User: What surface of the target does this minibinder cover?

Model: It covers a largely helical face of an anti-sigma factor antagonist from Cyanophyceae, where nonpolar side chains lie among threonines, serines and glutamines. Every effect described here comes from a model that predicts structures, with no binding measurements behind it.

User: Here is the target sequence: MSVVVSTFQPMVIQPPETLDVSTAPVFQADLMAAIAASSADIWVDMAEVTSLDSAGLMALVTGLTRAQSLNREFYLCNVSSSARIVFELTQLDRIFAFKEESLPAKPLAA

And here is the starting binder: MTVEEAREIVDELAEENLPNEENRELVRSIFDIMVKFYEKHPSPGETEEQALYDLIKLMANVILILARRQ

Predicted starting complex, target first:
């Protein structure tokens, strides 16, 4: 096994517990850098996210737009019921792709 | 800039990029909801004008996402 196939190993990034105005700009910058550093599909692991406001939504939509422009899939994983309500109320649930079950979740790096 | 000016910009982008009326209606619906989100949850240190630019940018992204799917 001498070849790393980026399309088989997604890039996983995990936002902080509160993805809001105080954290979203840093998260967005980290997401954009990770997208630029890899050719993998993007999985955003929302398992820790319990608070999500308009700034957090902007970071996610911006990441989705970038992934789409590069022909890469962008998934929201492990979305809590409280976060899911925010997506449903804003109708952004019609924009994002969600994965309900944990994929073969590998820690970032390594 | 005003909410109505931002709406006009977003509506024009949607008309230029989304031939499907259902998608244009979705954009208008999301815009109206997001305006209320921004008004109820103002960011510390963010001006009203900056919030409207951020909203337009968010909606432009939504429009691009929808346009690519058609």
């Amino acid at each position: 096994m001498s070849v790393v196939v980026s399309t088989f190993q997604p890039m996983v990034i995990q936002p902080p517990e509160t993805l809001d105005v105080s954290t979203a700009p840093v998260f967005q910058a980290d997401l954009m850098a990770a997208i630029a550093a890899s050719s993998a599909d993007i999985w955003v692991d929302m398992a820790e996210v319990t608070s999500l406001d308009s700034a957090g939504l902007m970071a996610l939509v911006t990441g989705l737009t970038r992934a789409q422009s590069l022909n890469r899939e962008f998934y929201l994983c492990n979305v809590s019921s409280s976060a899911r309500i925010v997506f449903e109320l804003t109708q952004l649930d019609r924009i994002f792709a969600f994965k309900e079950e944990s994929l073969p979740a590998k820690p970032l790096a390594a | 800039m005003t909410v109505e000016e931002a709406r006009e910009i977003v509506d024009e982008l949607a008309e230029e990029n989304l031939p499907n009326e259902e998608n244009r209606e979705l954009v208008r619906s999301i815009f109206d909801i997001m305006v209320k989100f921004y008004e109820k949850h103002p960011s510390p240190g963010e001006t009203e004008e900056q919030a409207l630019y951020d909203l337009i940018k968010l909606m432009a992204n939504v429009i691009l996402i929808l346009a690519r799917r058609q």

How do they meet?

Model: The binder's second helix, including L26, I30, I33, M34 and F37, lies against target S54, L57, V86 and the stretch from L89 to R94. Its third helix, from K57 to R69, follows target M58 to Q68 and reaches I95. Between them, binder loop residue S43 touches target V21. Each mutant is compared with the template, meaning the best design so far.

User: What does L26I+N61D do?

Model: It is predicted to bind worse. Binder I26 keeps leucine's contact with target R94 but loses Q91. Binder N61 hydrogen-bonds to target T62 and T65, whereas D61 keeps the bond to T62 and lets go of T65. Aspartate lacks the amide's hydrogen-bond donor, which may matter, but either replacement could be responsible.

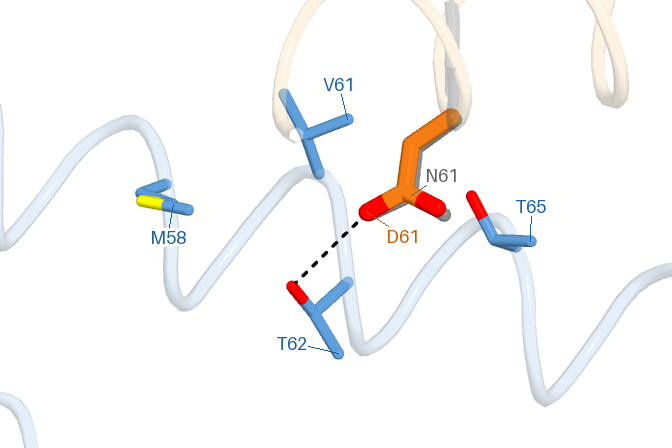
Binder N61D near target V61, T62 and T65, with the old side chain gray, the new one orange and target residues blue. Dashes in these pictures mark polar contacts in a single prediction; the discussion ignores those that don't recur across predictions.

User: And S43A, in the loop?

Model: Predicted binding is essentially unchanged. Alanine touches target V21 just as serine does, suggesting that the hydroxyl adds little in this setting. The template stays.

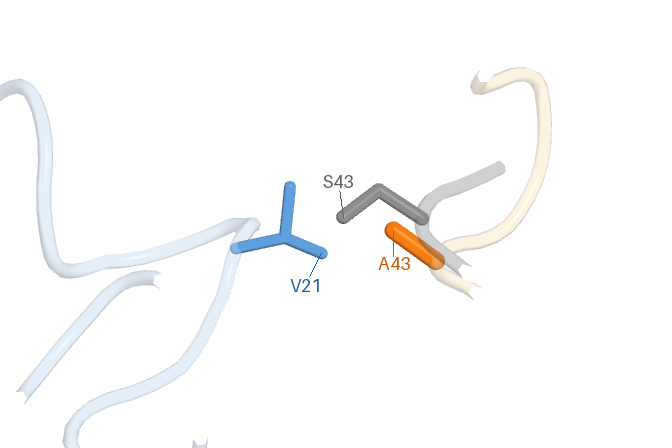
Binder S43A beside target V21.

User: How does L58V+N61A fare?

Model: It underperforms in silico by a wide margin, and the model cannot place it reliably on the target. In the template, binder L58 rests against target M58, and N61 bonds to T62 and T65. Shortening both side chains plausibly removes support from the third helix, though their shares cannot be separated.

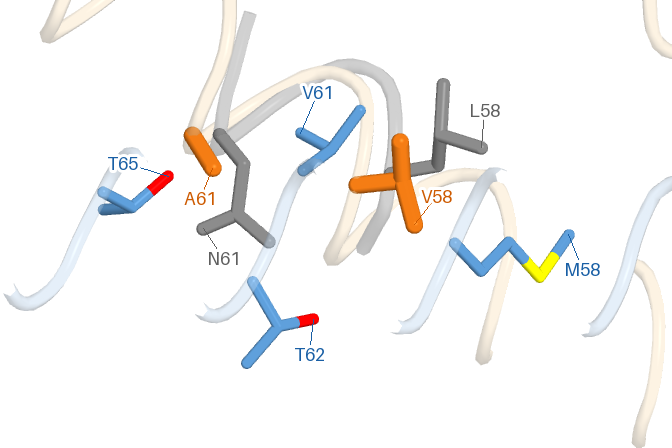
Binder L58V+N61A with target M58, V61, T62 and T65.

User: What about L26K+R69F?

Model: The predicted effect is strongly negative, with no trustworthy arrangement from which to read new contacts. Lysine would put a positive charge near target R94, where binder L26 sits. Phenylalanine cannot make the hydrogen bonds that binder R69 donates to the backbone of target R94 and I95. Either could contribute.

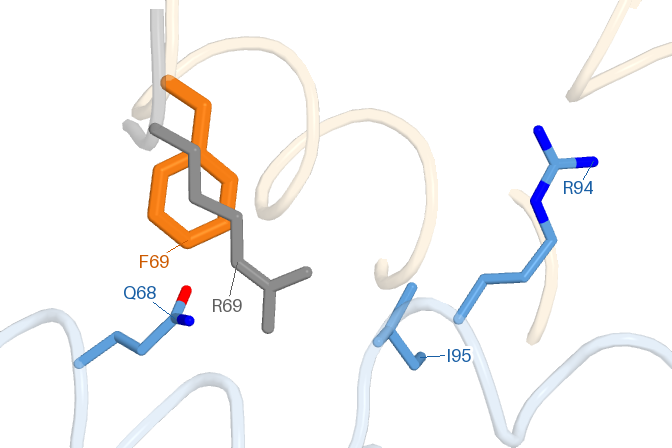
Binder R69F near target Q68, R94 and I95.

User: What happens with I30M+L64E?

Model: The modelled interface improves, and this becomes the template. Binder M30 touches target Q91 and L92, as isoleucine does. Binder L64 only grazes target T65 and Q68, while E64 settles against T65, and glutamate may suit that polar edge. Binder R68 also gains contact with target S69, and R69 a hydrogen bond to Q68, although a few other contacts fade. Neither replacement can take sole credit.

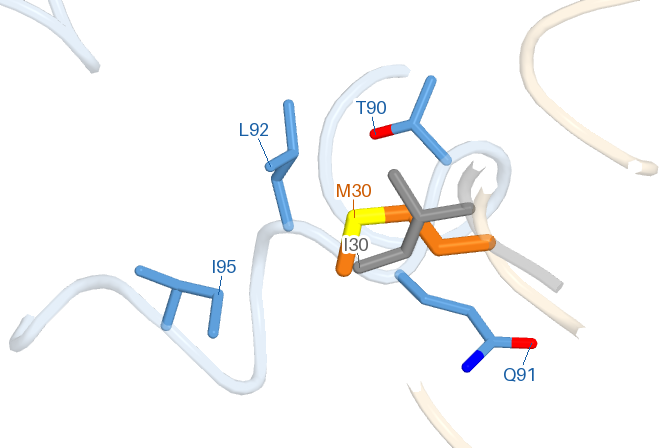
Binder I30M with target T90, Q91, L92 and I95.

User: What is the effect of R69K?

Model: It is predicted to diminish binding. Binder R69 hydrogen-bonds to both target Q68 and the backbone of I95, and lysine retains only the backbone bond. The charge is the same, so arginine's broad, branched tip probably helps it span the two partners.

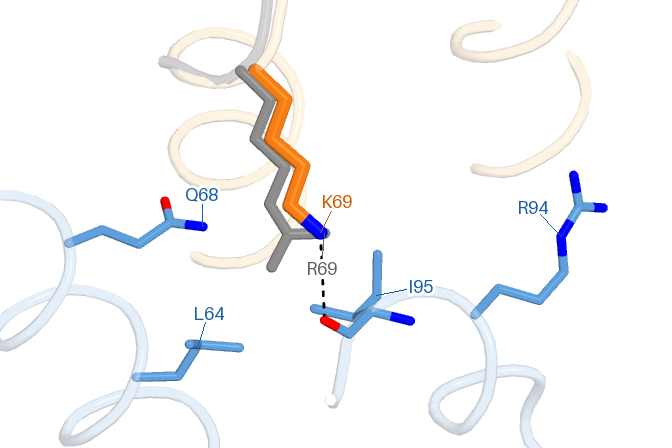
Binder R69K among target L64, Q68, R94 and I95.

User: How about F37H+R68F?

Model: The modelled interface deteriorates sharply. Binder F37 nestles among target D53, S54, L57, V86 and T90, whereas the smaller, more polar histidine makes no lasting contact. Binder F68 keeps arginine's contact with target Q68 but loses S69. Vacating the phenylalanine's site looks the likelier cause, although the pairing leaves that unproven.

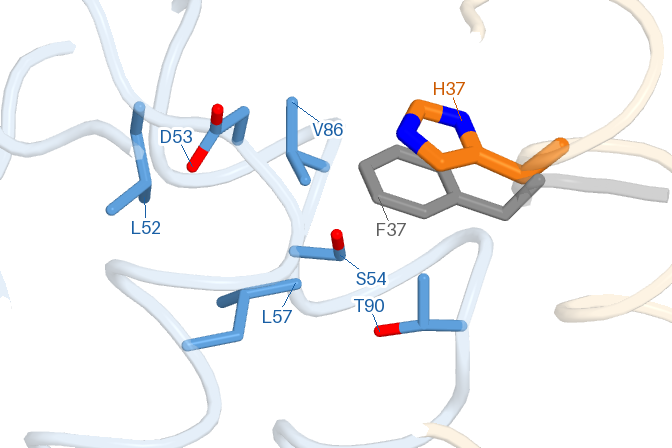
Binder F37H with target D53, S54, L57, V86 and T90.

User: What does I33R do?

Model: It is predicted to boost binding greatly, and it becomes the template. Binder I33 touches target T90 and Q91. Arginine keeps these, reaches L89, and hydrogen-bonds to Q91 and the backbone of E88 and L89. Its long stem can lie along the surface while its tip donates to carbonyls at the end of a target helix, which probably explains the gain. Meanwhile, binder S43 trades target V21 for a hydrogen bond to D53.

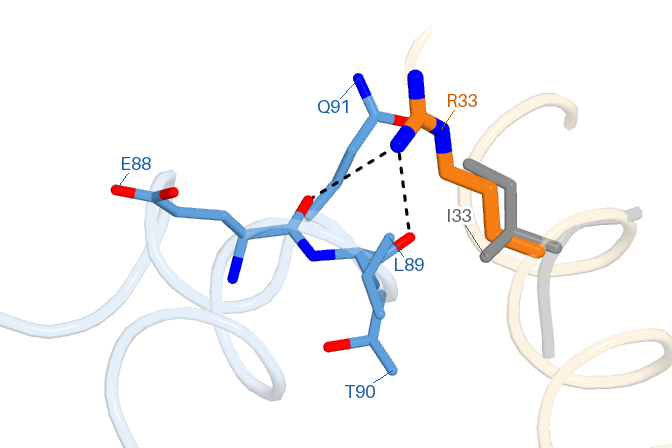
Binder I33R beside target E88, L89, T90 and Q91.

User: And M30I+S43I?

Model: This mutant outperforms the template in silico and takes its place. Binder position 30 returns to isoleucine, still touching target Q91 and L92. Binder I43 gives up serine's bond to target D53 and rests against V21 and A55, while R33 loses its bonds to E88 and Q91. Covering that nonpolar patch with more than serine or alanine offers is a plausible benefit, but the reversion may contribute too.

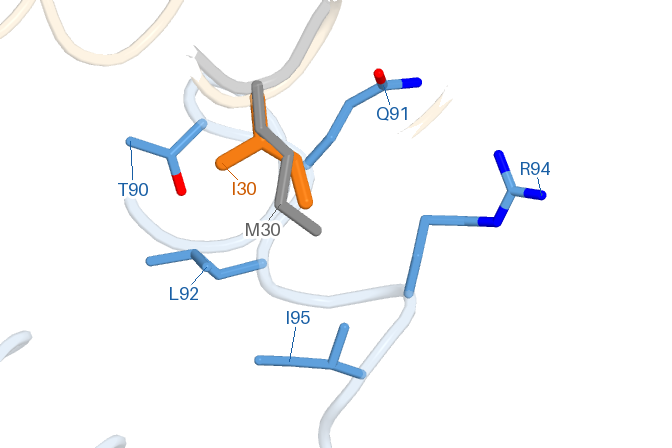
Binder M30I near target Q91, L92 and I95.

User: What comes of R33Y+I43L?

Model: The predicted effect is about neutral, so the template stands. Binder Y33 covers target L89, T90 and Q91 like arginine, without its bond to the L89 backbone. Binder L43 keeps target V21 and exchanges A55 for D53. Surface coverage may therefore be much of what position 33 supplies, unless the replacements offset each other.

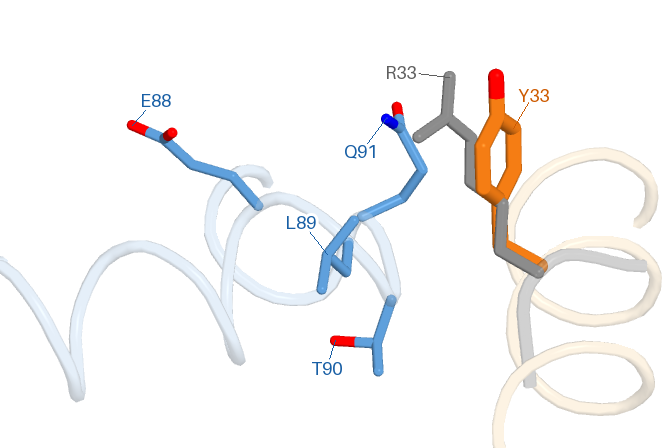
Binder R33Y with target E88, L89, T90 and Q91.

User: How does I43V+R69F compare?

Model: It is predicted to bind far worse. The shorter binder V43 holds target V21 but no longer reaches A55. Binder F69 leans on target Q68, losing arginine's hydrogen bonds and its contact with I95, and the backbone bond between binder I65 and target Q68 disappears. Both mutants containing R69F fare badly, which casts suspicion on it without isolating it.

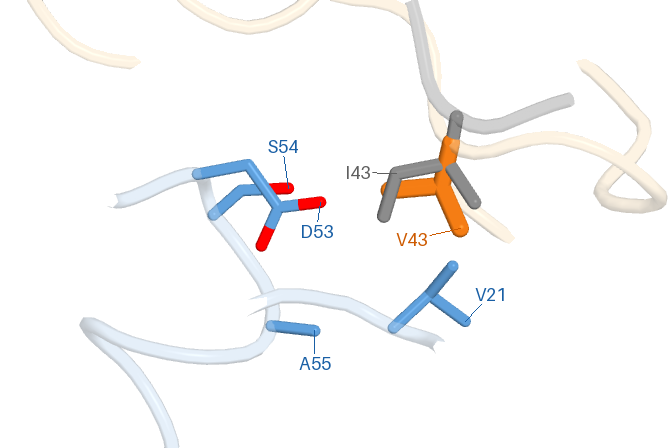
Binder I43V near target V21, D53 and A55.

User: What about L26Q+R69V?

Model: The modelled interface deteriorates markedly. Binder Q26 stays against target R94 but loses Q91. Binder V69, short and without a side-chain donor, only brushes target Q68, and binder I65 again loses its backbone bond to Q68. The end of the third helix seems less well secured, though glutamine may share the blame.

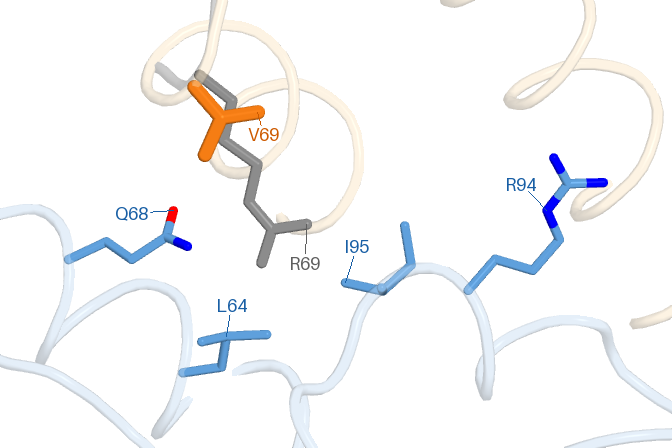
Binder R69V with target Q68, R94 and I95.

User: And N61H+R69K?

Model: It performs about the same in silico, and neither replacement is carried forward. Binder H61 keeps asparagine's contacts with target V61 and T65, including the hydrogen bond, and adds a bond to T62. Binder K69 makes only glancing contact with target Q68, R94 and I95. Since R69K alone is unfavorable in an earlier template, histidine may be compensating here.

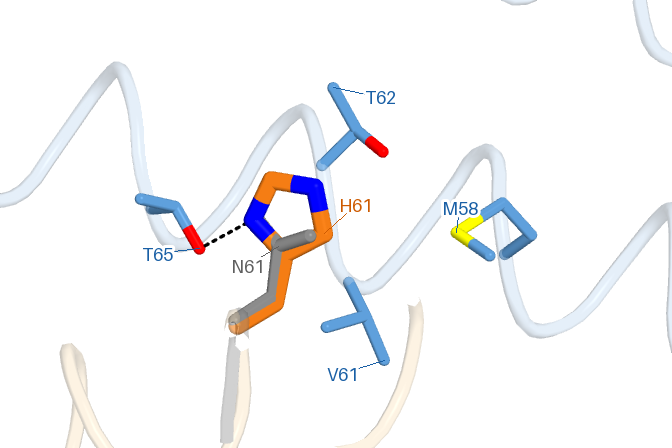
Binder N61H beside target V61, T62 and T65.

User: What does N61S+V62M give?

Model: The predicted effect is negative. Binder S61 loses asparagine's hydrogen bond to target T65 and hardly meets the surface. Binder M62 keeps valine's contact with target I95 and adds L92, while R69 loses some contact with I95. Serine may be too short to reach the threonines, but methionine's separate effect is unknown.

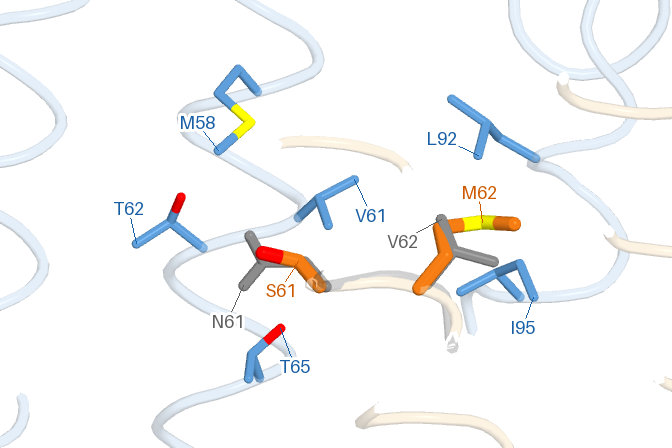
Binder N61S+V62M with target V61, T62, T65, L92 and I95.

User: How does L58Y+L66M do?

Model: It is predicted to diminish binding substantially. Binder Y58 extends beyond target M58 to V61 and L92, and M66 rests on target I95, which leucine only skims. Yet binder I30 loses target L92, and N61 loses V61 and its bond to T65. The bulky ring may be crowding out its neighbors, although L66M could also play a part.

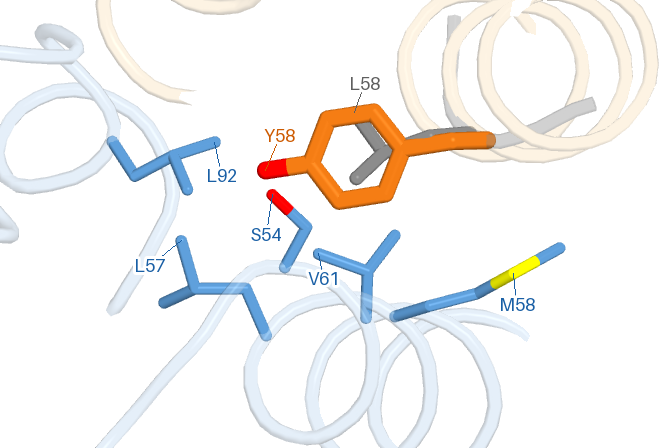
Binder L58Y among target M58, V61 and L92.

User: What about L26E+K57R?

Model: Predicted binding hardly shifts, and the template is kept. Binder E26 stays against target R94 and hydrogen-bonds to Q91, where leucine simply makes contact. Binder R57 lies more fully against target M58 than lysine does, and R33 regains its bonds to target E88 and Q91. The contacts do not explain why these additions bring no net gain.

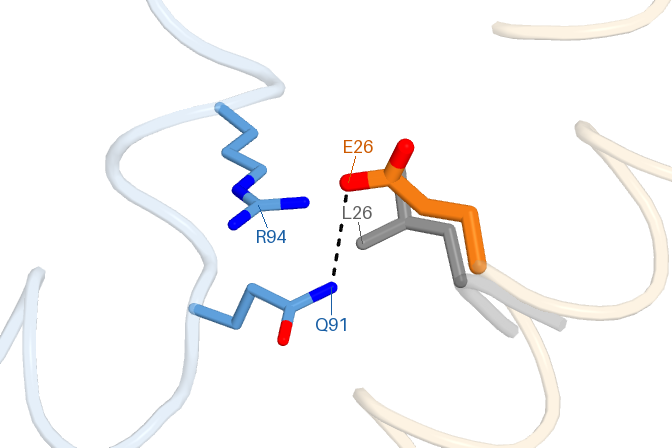
Binder L26E next to target Q91 and R94.

User: Which design comes out best overall?

Model: The template produced by M30I+S43I, which is predicted to bind far better than the start, with a confidently modelled interface. Because position 30 reverts, its net change is I33R+S43I+L64E.

Its sequence is: MTVEEAREIVDELAEENLPNEENRELVRSIFDRMVKFYEKHPIPGETEEQALYDLIKLMANVIEILARRQ

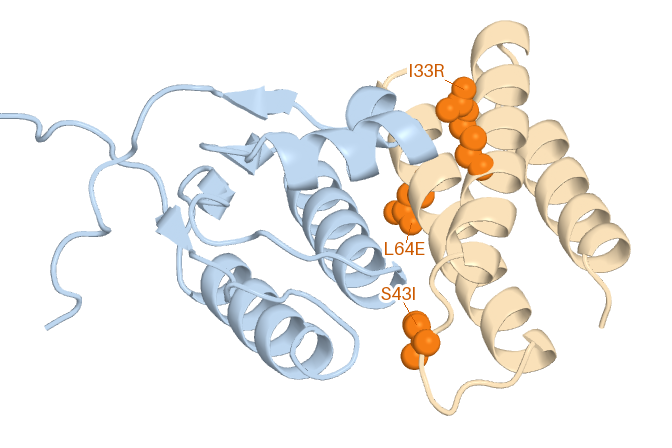
The final complex, with the target pale blue, the binder pale orange and side chains that differ from the start as orange spheres.

User: So what does this target want from a binder?

Model: The predictions favor a nonpolar center bordered by side chains that donate hydrogen bonds. In the center, binder F37 sits by target L57, V86 and T90, L58 meets M58, and I30, M34, V62 and I65 supply further hydrophobic contact. In the loop, isoleucine or leucine at binder position 43 covers target V21.

At the border, the clearest predicted gain comes from arginine at binder position 33, along target L89 to Q91, and tyrosine also appears workable there. Binder position 69 favors arginine, bridging target Q68 and the I95 backbone. Position 61 suits asparagine or perhaps histidine, both able to bond to target T65, and E64 is accommodated beside that same threonine.

The predictions argue against phenylalanine or valine at binder position 69, histidine at 37, valine or tyrosine at 58, and alanine, serine or aspartate at 61. Those warnings all come from paired replacements, so they are less certain than the single-replacement evidence for R33 and R69.